Q: The target is an RNA polymerase sigma-70 region 4 domain-containing protein: MSDSPLPLAATVRETLEAAPREKLPMTYQDVADALGLQPPRTIQRVAQALEILMREDAAQGRSFIAALVVSRRAPHMPARGFFELAVELERFPADSSLHAQAWRDEYQRAMTRRE

The starting minibinder is: SDEEADDLVTELEQVLASVSDEQPGKNAFYVHVLMAELGISYEDVAAVAAAEAGKGATPLEQERAFYAVLRRFVAALRRRVRRRMRRSHRHRHQ

In silico complex, binder last:
Amino acid sequence: MSDSPLPLAATVRETLEAAPREKLPMTYQDVADALGLQPPRTIQRVAQALEILMREDAAQGRSFIAALVVSRRAPHMPARGFFELAVELERFPADSSLHAQAWRDEYQRAMTRRE
Amino acid sequence: SDEEADDLVTELEQVLASVSDEQPGKNAFYVHVLMAELGISYEDVAAVAAAEAGKGATPLEQERAFYAVLRRFVAALRRRVRRRMRRSHRHRHQ
Repeated sequence: MSDSPLPLAATVRETLEAAPREKLPMTYQDVADALGLQPPRTIQRVAQALEILMREDAAQGRSFIAALVVSRRAPHMPARGFFELAVELERFPADSSLHAQAWRDEYQRAMTRRE
Repeated sequence: SDEEADDLVTELEQVLASVSDEQPGKNAFYVHVLMAELGISYEDVAAVAAAEAGKGATPLEQERAFYAVLRRFVAALRRRVRRRMRRSHRHRHQ
């Protein structure tokens, strides 16, 4: 039903927008912890929320707030799915050799834009 | 921690159980997040899947092979994590 609990995506957006600069980037687990999510499917729910946020931001011509969330494992960049979706949404070039720089630029835009 | 890894393996197994043969990539975003958080190499899975699918495999067949191989990687990871958890219950003798 369309009247289910407030979308997790909105809460994730608020969390990322309010996060102190020194706590960014956040890991996927950091986001789950900030939202108080408990098993099962904590990382899955965060990932689903981030996908929604990417589609929303692209539709409105905004920088990706999801750029602020990264893997805890080196090299501490967003997971592969972020880059694939960014290409699908026509925001990143298809050439994957350009993705690290595109992400760093997107990160700075998202930091600057935070409403 | 090994407990966190075990929970993430459970999440990935549950997502993989929902993968359909008709649209195997529907959940790719969170599969990739879970793989990254568990340290499962996309390249290693893809290389094994390409070898198993063989030359001439369609994109769909290649994608199905990827998920089949990934399930095997996940099963192996589960065993390693659980073995480590059992060992951590013992005192170290050093």

A: All structures here are modeled, so read every effect on binding as a prediction, not a measurement.

Q: The first round changes the binder with Glu11Gln and Lys55Gly. Does the pair raise binding?

A: It does, in the prediction. Like the glutamate, Gln11 rests against target Arg41 and Ile43 and hydrogen-bonds to the backbone of Thr42, Ile43 and Gln44, but it adds another bond to Thr42. Binder loop position 55 makes no lasting contact either way. The extra bond may help, though neither change is tested alone. Both carry forward.

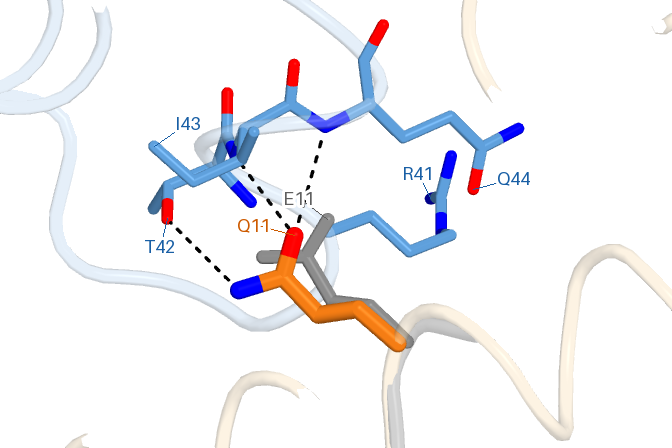
Glu11Gln beside target Arg41, Thr42, Ile43 and Gln44, with the old side chain gray, the new one orange and target residues blue. The close-ups each come from a single predicted structure, whose polar contacts are dashed; the text goes by what most predictions agree on, which may be fewer bonds.

Q: Is Leu8Asp expected to enhance or reduce affinity?

A: It is expected to reduce it. In the binder's first helix, Leu8 leans on target Ile43. Aspartate instead forms a salt bridge with target Arg72, while binder Glu4 loses its own bridge to that residue. A hydrophobic contact seems to be spent merely to exchange bridges, and Leu8 stays.

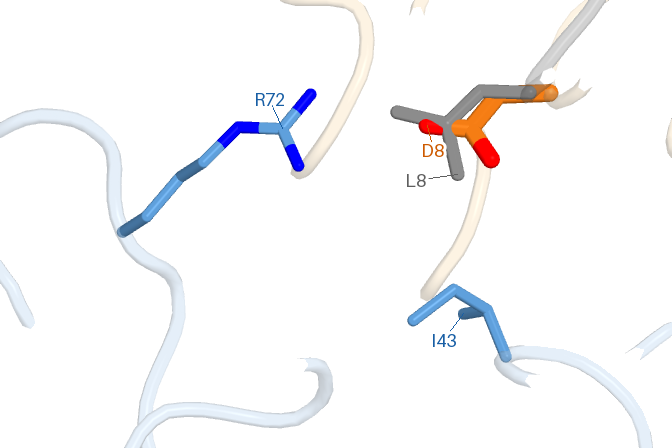
Leu8Asp with target Ile43 and Arg72.

Q: Is binding impaired, preserved or enhanced by Phe29Ala?

A: It is predicted to be severely impaired. From the binder's second helix, Phe29 nestles among target Ala47, Leu50, Glu51, Met54, Gly81, Phe82 and Leu85. Alanine only grazes Glu51, and binder His32 loses its hold on target Gly81. Emptying this largely hydrophobic pocket is the likely cost.

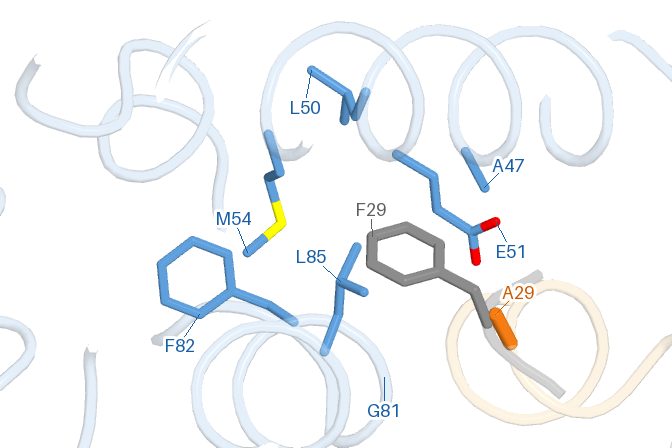
Phe29Ala with target Ala47, Leu50, Glu51, Met54, Gly81, Phe82 and Leu85.

Q: How should Gly39Trp rank against the best design so far?

A: Far below it in predicted binding. This loop glycine just brushes target Arg73, whereas tryptophan lies against both Arg72 and Arg73. The added contact doesn't explain the drop; perhaps the loop needs glycine's backbone freedom.

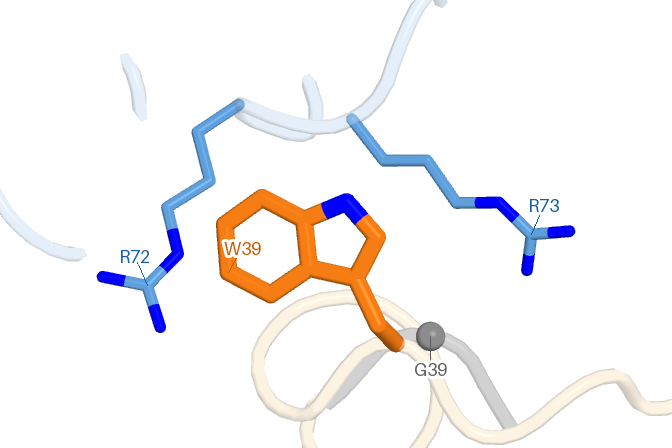
Gly39Trp with target Arg72 and Arg73.

Q: Predict the consequence of Ala36Trp for target engagement.

A: Weaker engagement is expected. Ala36, in the binder's second helix, lightly touches target Ser71, Arg73 and Ala79. Tryptophan spreads across those plus Pro75, Met77 and Pro78, and its backbone bonds to Arg73. The contacts offer no clear cause, but they show that covering more surface need not help.

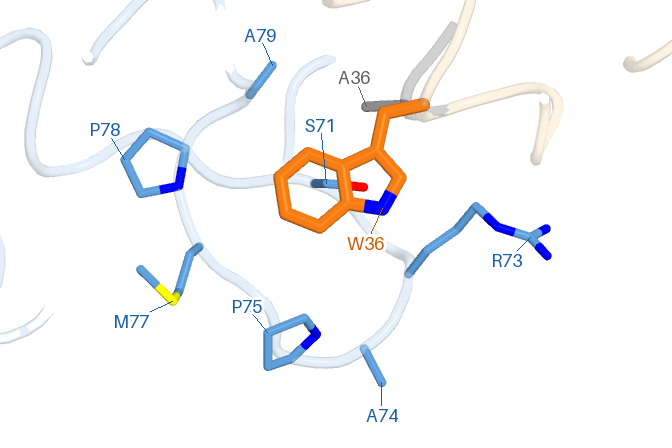
Ala36Trp with target Ser71, Arg73, Pro75, Met77, Pro78 and Ala79.

Q: Say whether Tyr42Met raises binding.

A: It doesn't; it lowers predicted binding. Either side chain reaches from the binder's third helix to target Arg80. A flat aromatic ring may suit the arginine better than a flexible methionine does.

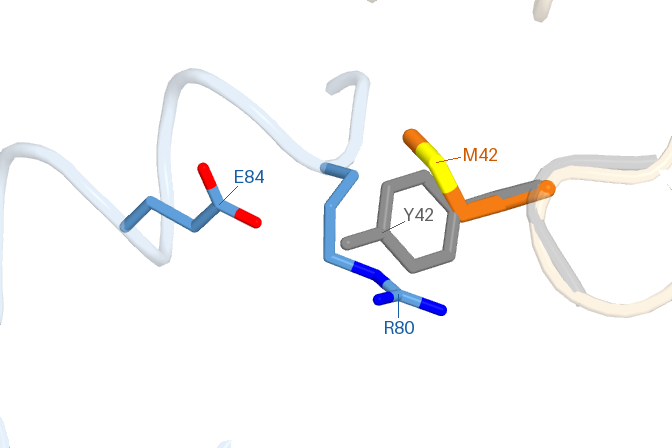
Tyr42Met with target Arg80 and Glu84.

Q: Are Gln11Arg and Phe29Leu together expected to enhance or reduce affinity?

A: They are expected to reduce it sharply. The binder has no reliable placement, so its new contacts are unknown. Arginine brings positive charge near target Arg41, and leucine may underfill the phenylalanine's pocket, but this round cannot separate their effects.

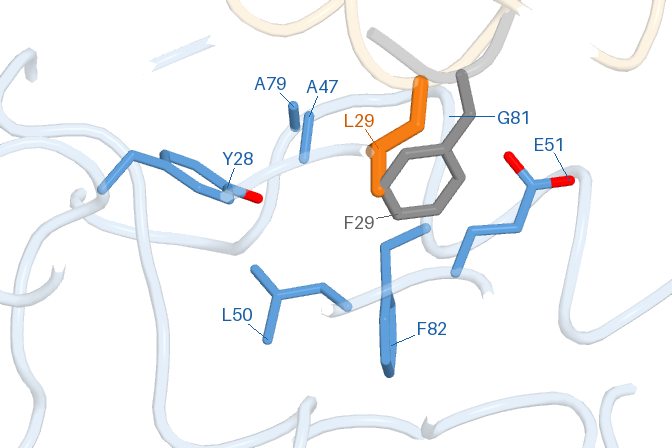
Phe29Leu with target Tyr28, Ala47, Leu50, Glu51, Ala79, Gly81 and Phe82.

Q: Is binding impaired, preserved or enhanced by Gln11Leu alone?

A: It is heavily impaired in the model. Leucine's side chain cannot make glutamine's hydrogen bonds to target Thr42, Ile43 and Gln44, and it finds no stable contact. Binder Val15 also leaves target Gln44, and binder Phe29 loses target Leu50 and Met54. This suggests that the polar anchor helps seat the wider interface.

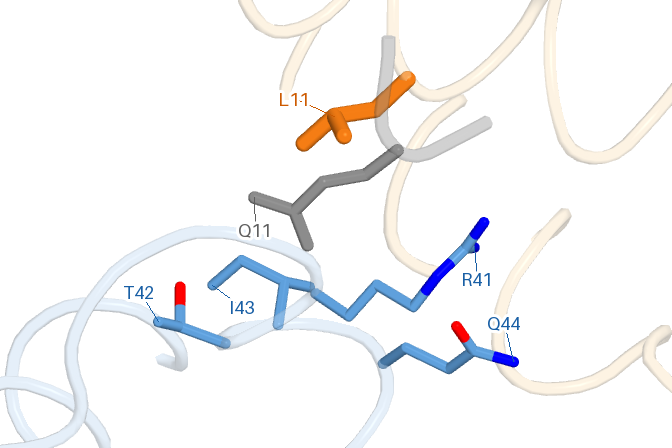
Gln11Leu with target Arg41, Thr42, Ile43 and Gln44.

Q: Where should His32Gln rank against the best design so far?

A: Above it in predicted binding. On the binder's second helix, glutamine keeps histidine's contacts with target Arg80 and Gly81, including the bond to the Gly81 backbone, and adds a hydrogen bond to target Glu84. That plausibly outweighs the loss of the salt bridge between binder Glu37 and target Arg72. Gln32 carries forward.

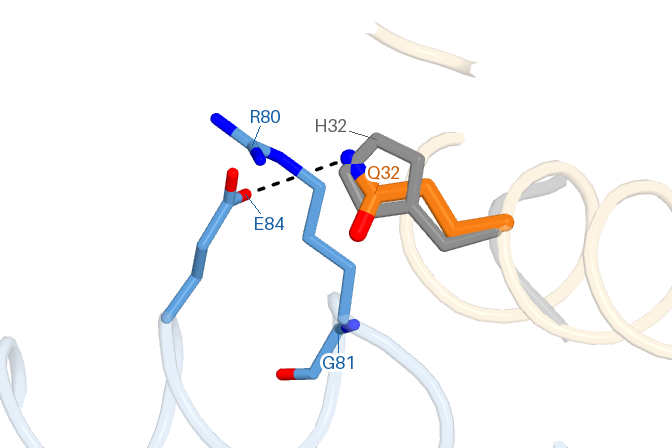
His32Gln with target Arg80, Gly81 and Glu84.

Q: What does Glu37Tyr do to target engagement?

A: Much weaker engagement is predicted. Glu37, on the binder's second helix, fits against target Tyr28, Ser71 and Arg72, hydrogen-bonding with the last two. With tyrosine, the modeled complex is too uncertain to read. A bulky ring may not fit that polar network.

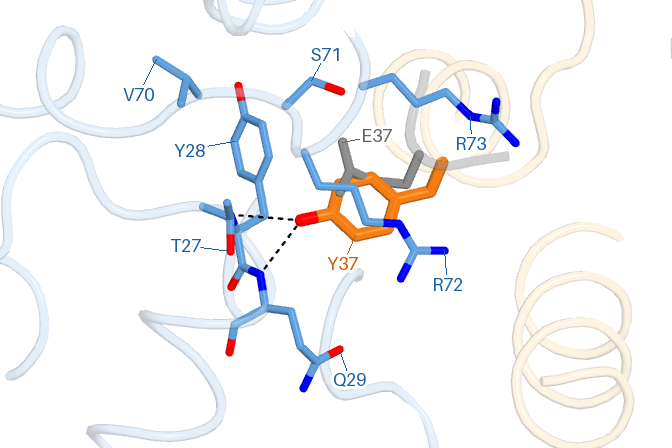
Glu37Tyr with target Tyr28, Ser71, Arg72, Arg73 and their neighbors.

Q: Does Tyr42Phe raise binding?

A: It doesn't; predicted binding is about flat. Phenylalanine still lies against target Arg80. Taken with the methionine result, this suggests the ring matters and the hydroxyl is dispensable. Tyr42 stays.

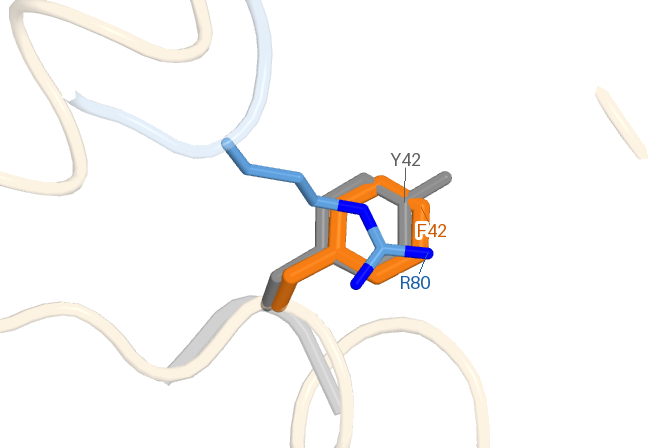
Tyr42Phe with target Arg80.

Q: Should Phe29Glu with Glu43Lys enhance or reduce affinity?

A: A large reduction is expected, and no trustworthy arrangement of the complex emerges. Glutamate would put charge into the mostly hydrophobic pocket, while lysine would turn binder Glu43's salt bridge with target Arg80 into a repulsion. Either or both could be responsible.

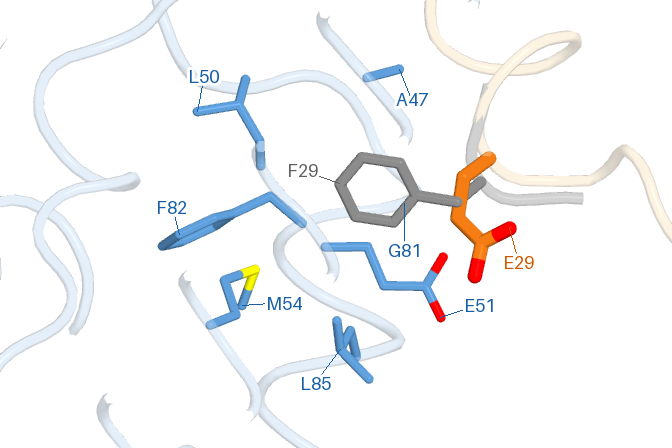
Phe29Glu with target Ala47, Leu50, Glu51, Met54, Gly81, Phe82 and Leu85.

Q: Does Val33Leu impair, preserve or enhance binding?

A: It greatly impairs predicted binding. Val33, on the binder's second helix, tucks against target Tyr28, Ala47 and Ala79. Leucine is only one carbon larger, yet the binder can no longer be placed with confidence. The space may be too tight for a longer, differently branched side chain.

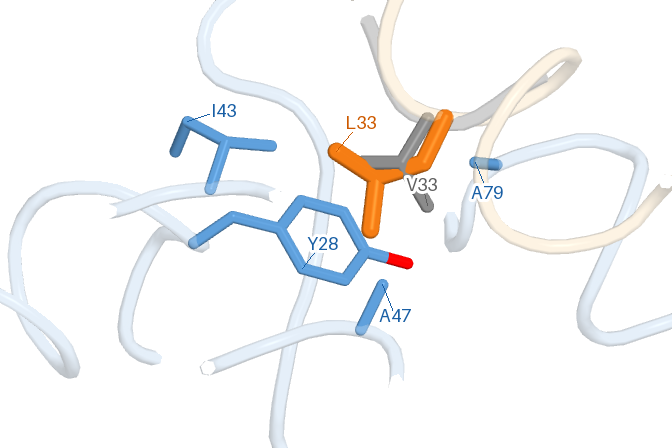
Val33Leu with target Tyr28, Ile43, Ala47 and Ala79.

Q: How does Gly39Ser rank against the best design so far?

A: Below it in computed binding. Serine turns a glancing contact with target Arg73 into a hydrogen bond, and binder Glu37 regains its bridge to target Arg72. Those gains don't account for the result. As with tryptophan, the loop may need a shape that glycine adopts more easily.

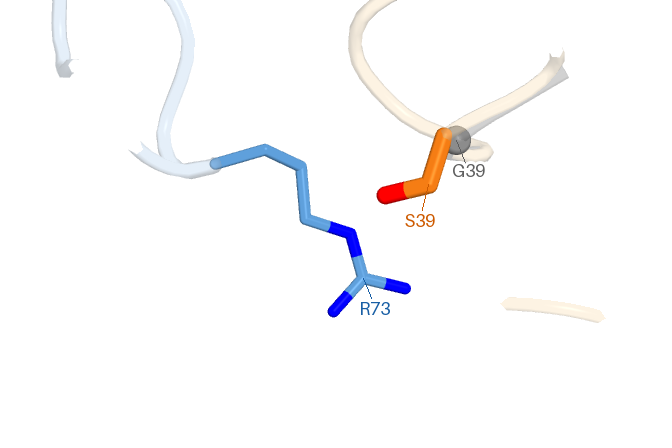
Gly39Ser with target Arg73.

Q: Predict how Tyr30Gln affects target engagement.

A: Stronger engagement is expected. Tyr30, on the binder's second helix, rests on target Gln44 and Gln48. Glutamine touches both, along with Ala47, and hydrogen-bonds to Gln44. The backbone of binder Glu37 also gains a bond to target Arg73. A slimmer amide seems to suit this glutamine-lined surface, and the change is kept.

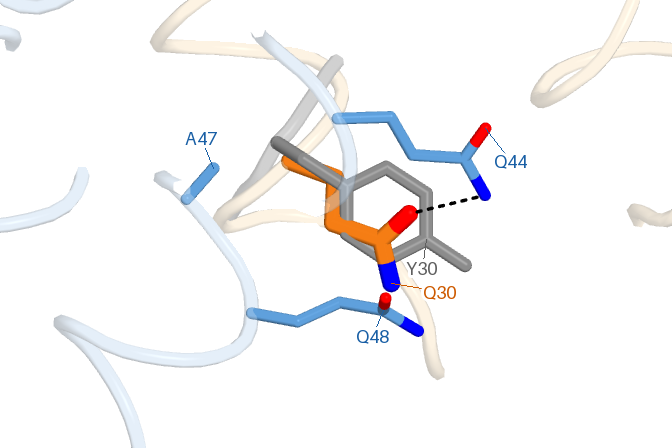
Tyr30Gln with target Gln44, Ala47 and Gln48.

Q: Say whether Glu43Asp raises binding.

A: It doesn't; modeled binding is roughly unchanged. Glu43, on the binder's third helix, forms a salt bridge with target Arg80, which the shorter aspartate hardly reaches. That bridge apparently contributes little. Glu43 stays.

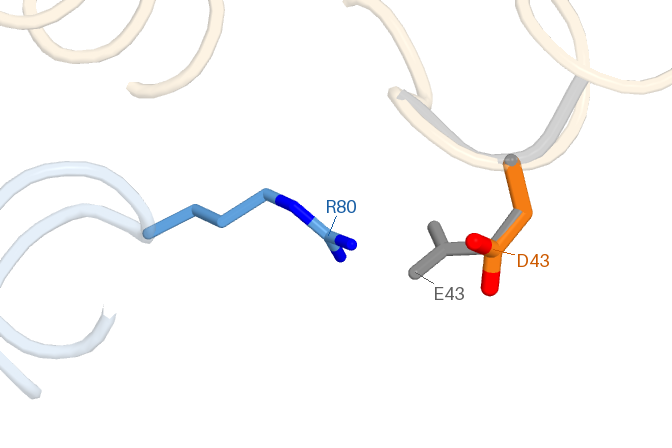
Glu43Asp with target Arg80.

Q: Which design is best overall?

A: The one carrying Glu11Gln, Tyr30Gln, His32Gln and Lys55Gly. It ranks far above the start in predicted binding, with a confidently modeled interface.

Its sequence is: SDEEADDLVTQLEQVLASVSDEQPGKNAFQVQVLMAELGISYEDVAAVAAAEAGGGATPLEQERAFYAVLRRFVAALRRRVRRRMRRSHRHRHQ

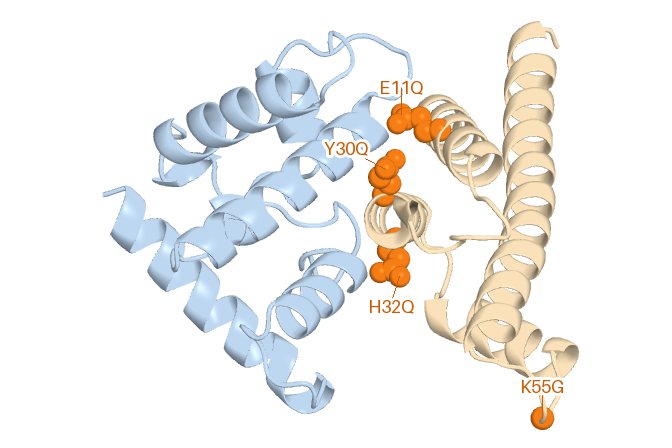
The whole final complex, with the target pale blue, the binder pale orange and side chains that differ from the start as orange spheres.

Q: What does this target want from a binder?

A: The predictions favor a closely fitted hydrophobic center: binder Phe29 in the pocket around target Leu50, Met54 and Phe82, a compact Val33 nearby, and Leu8 against target Ile43. Around it they favor hydrogen-bonding side chains, with Gln11 at target Thr42 to Gln44, Gln30 at target Gln44, Gln32 at target Gly81 and Glu84, and Glu37 at target Ser71 and Arg72. Binder position 42 does best with an aromatic ring against target Arg80, while 43 accepts either acidic residue.

On the binder, the predictions argue against shrinking Phe29, putting aspartate at 8, replacing the polar anchors at 11 and 37 with greasy or aromatic groups, and enlarging Val33, Ala36 or Gly39, even when the larger residue makes more contact.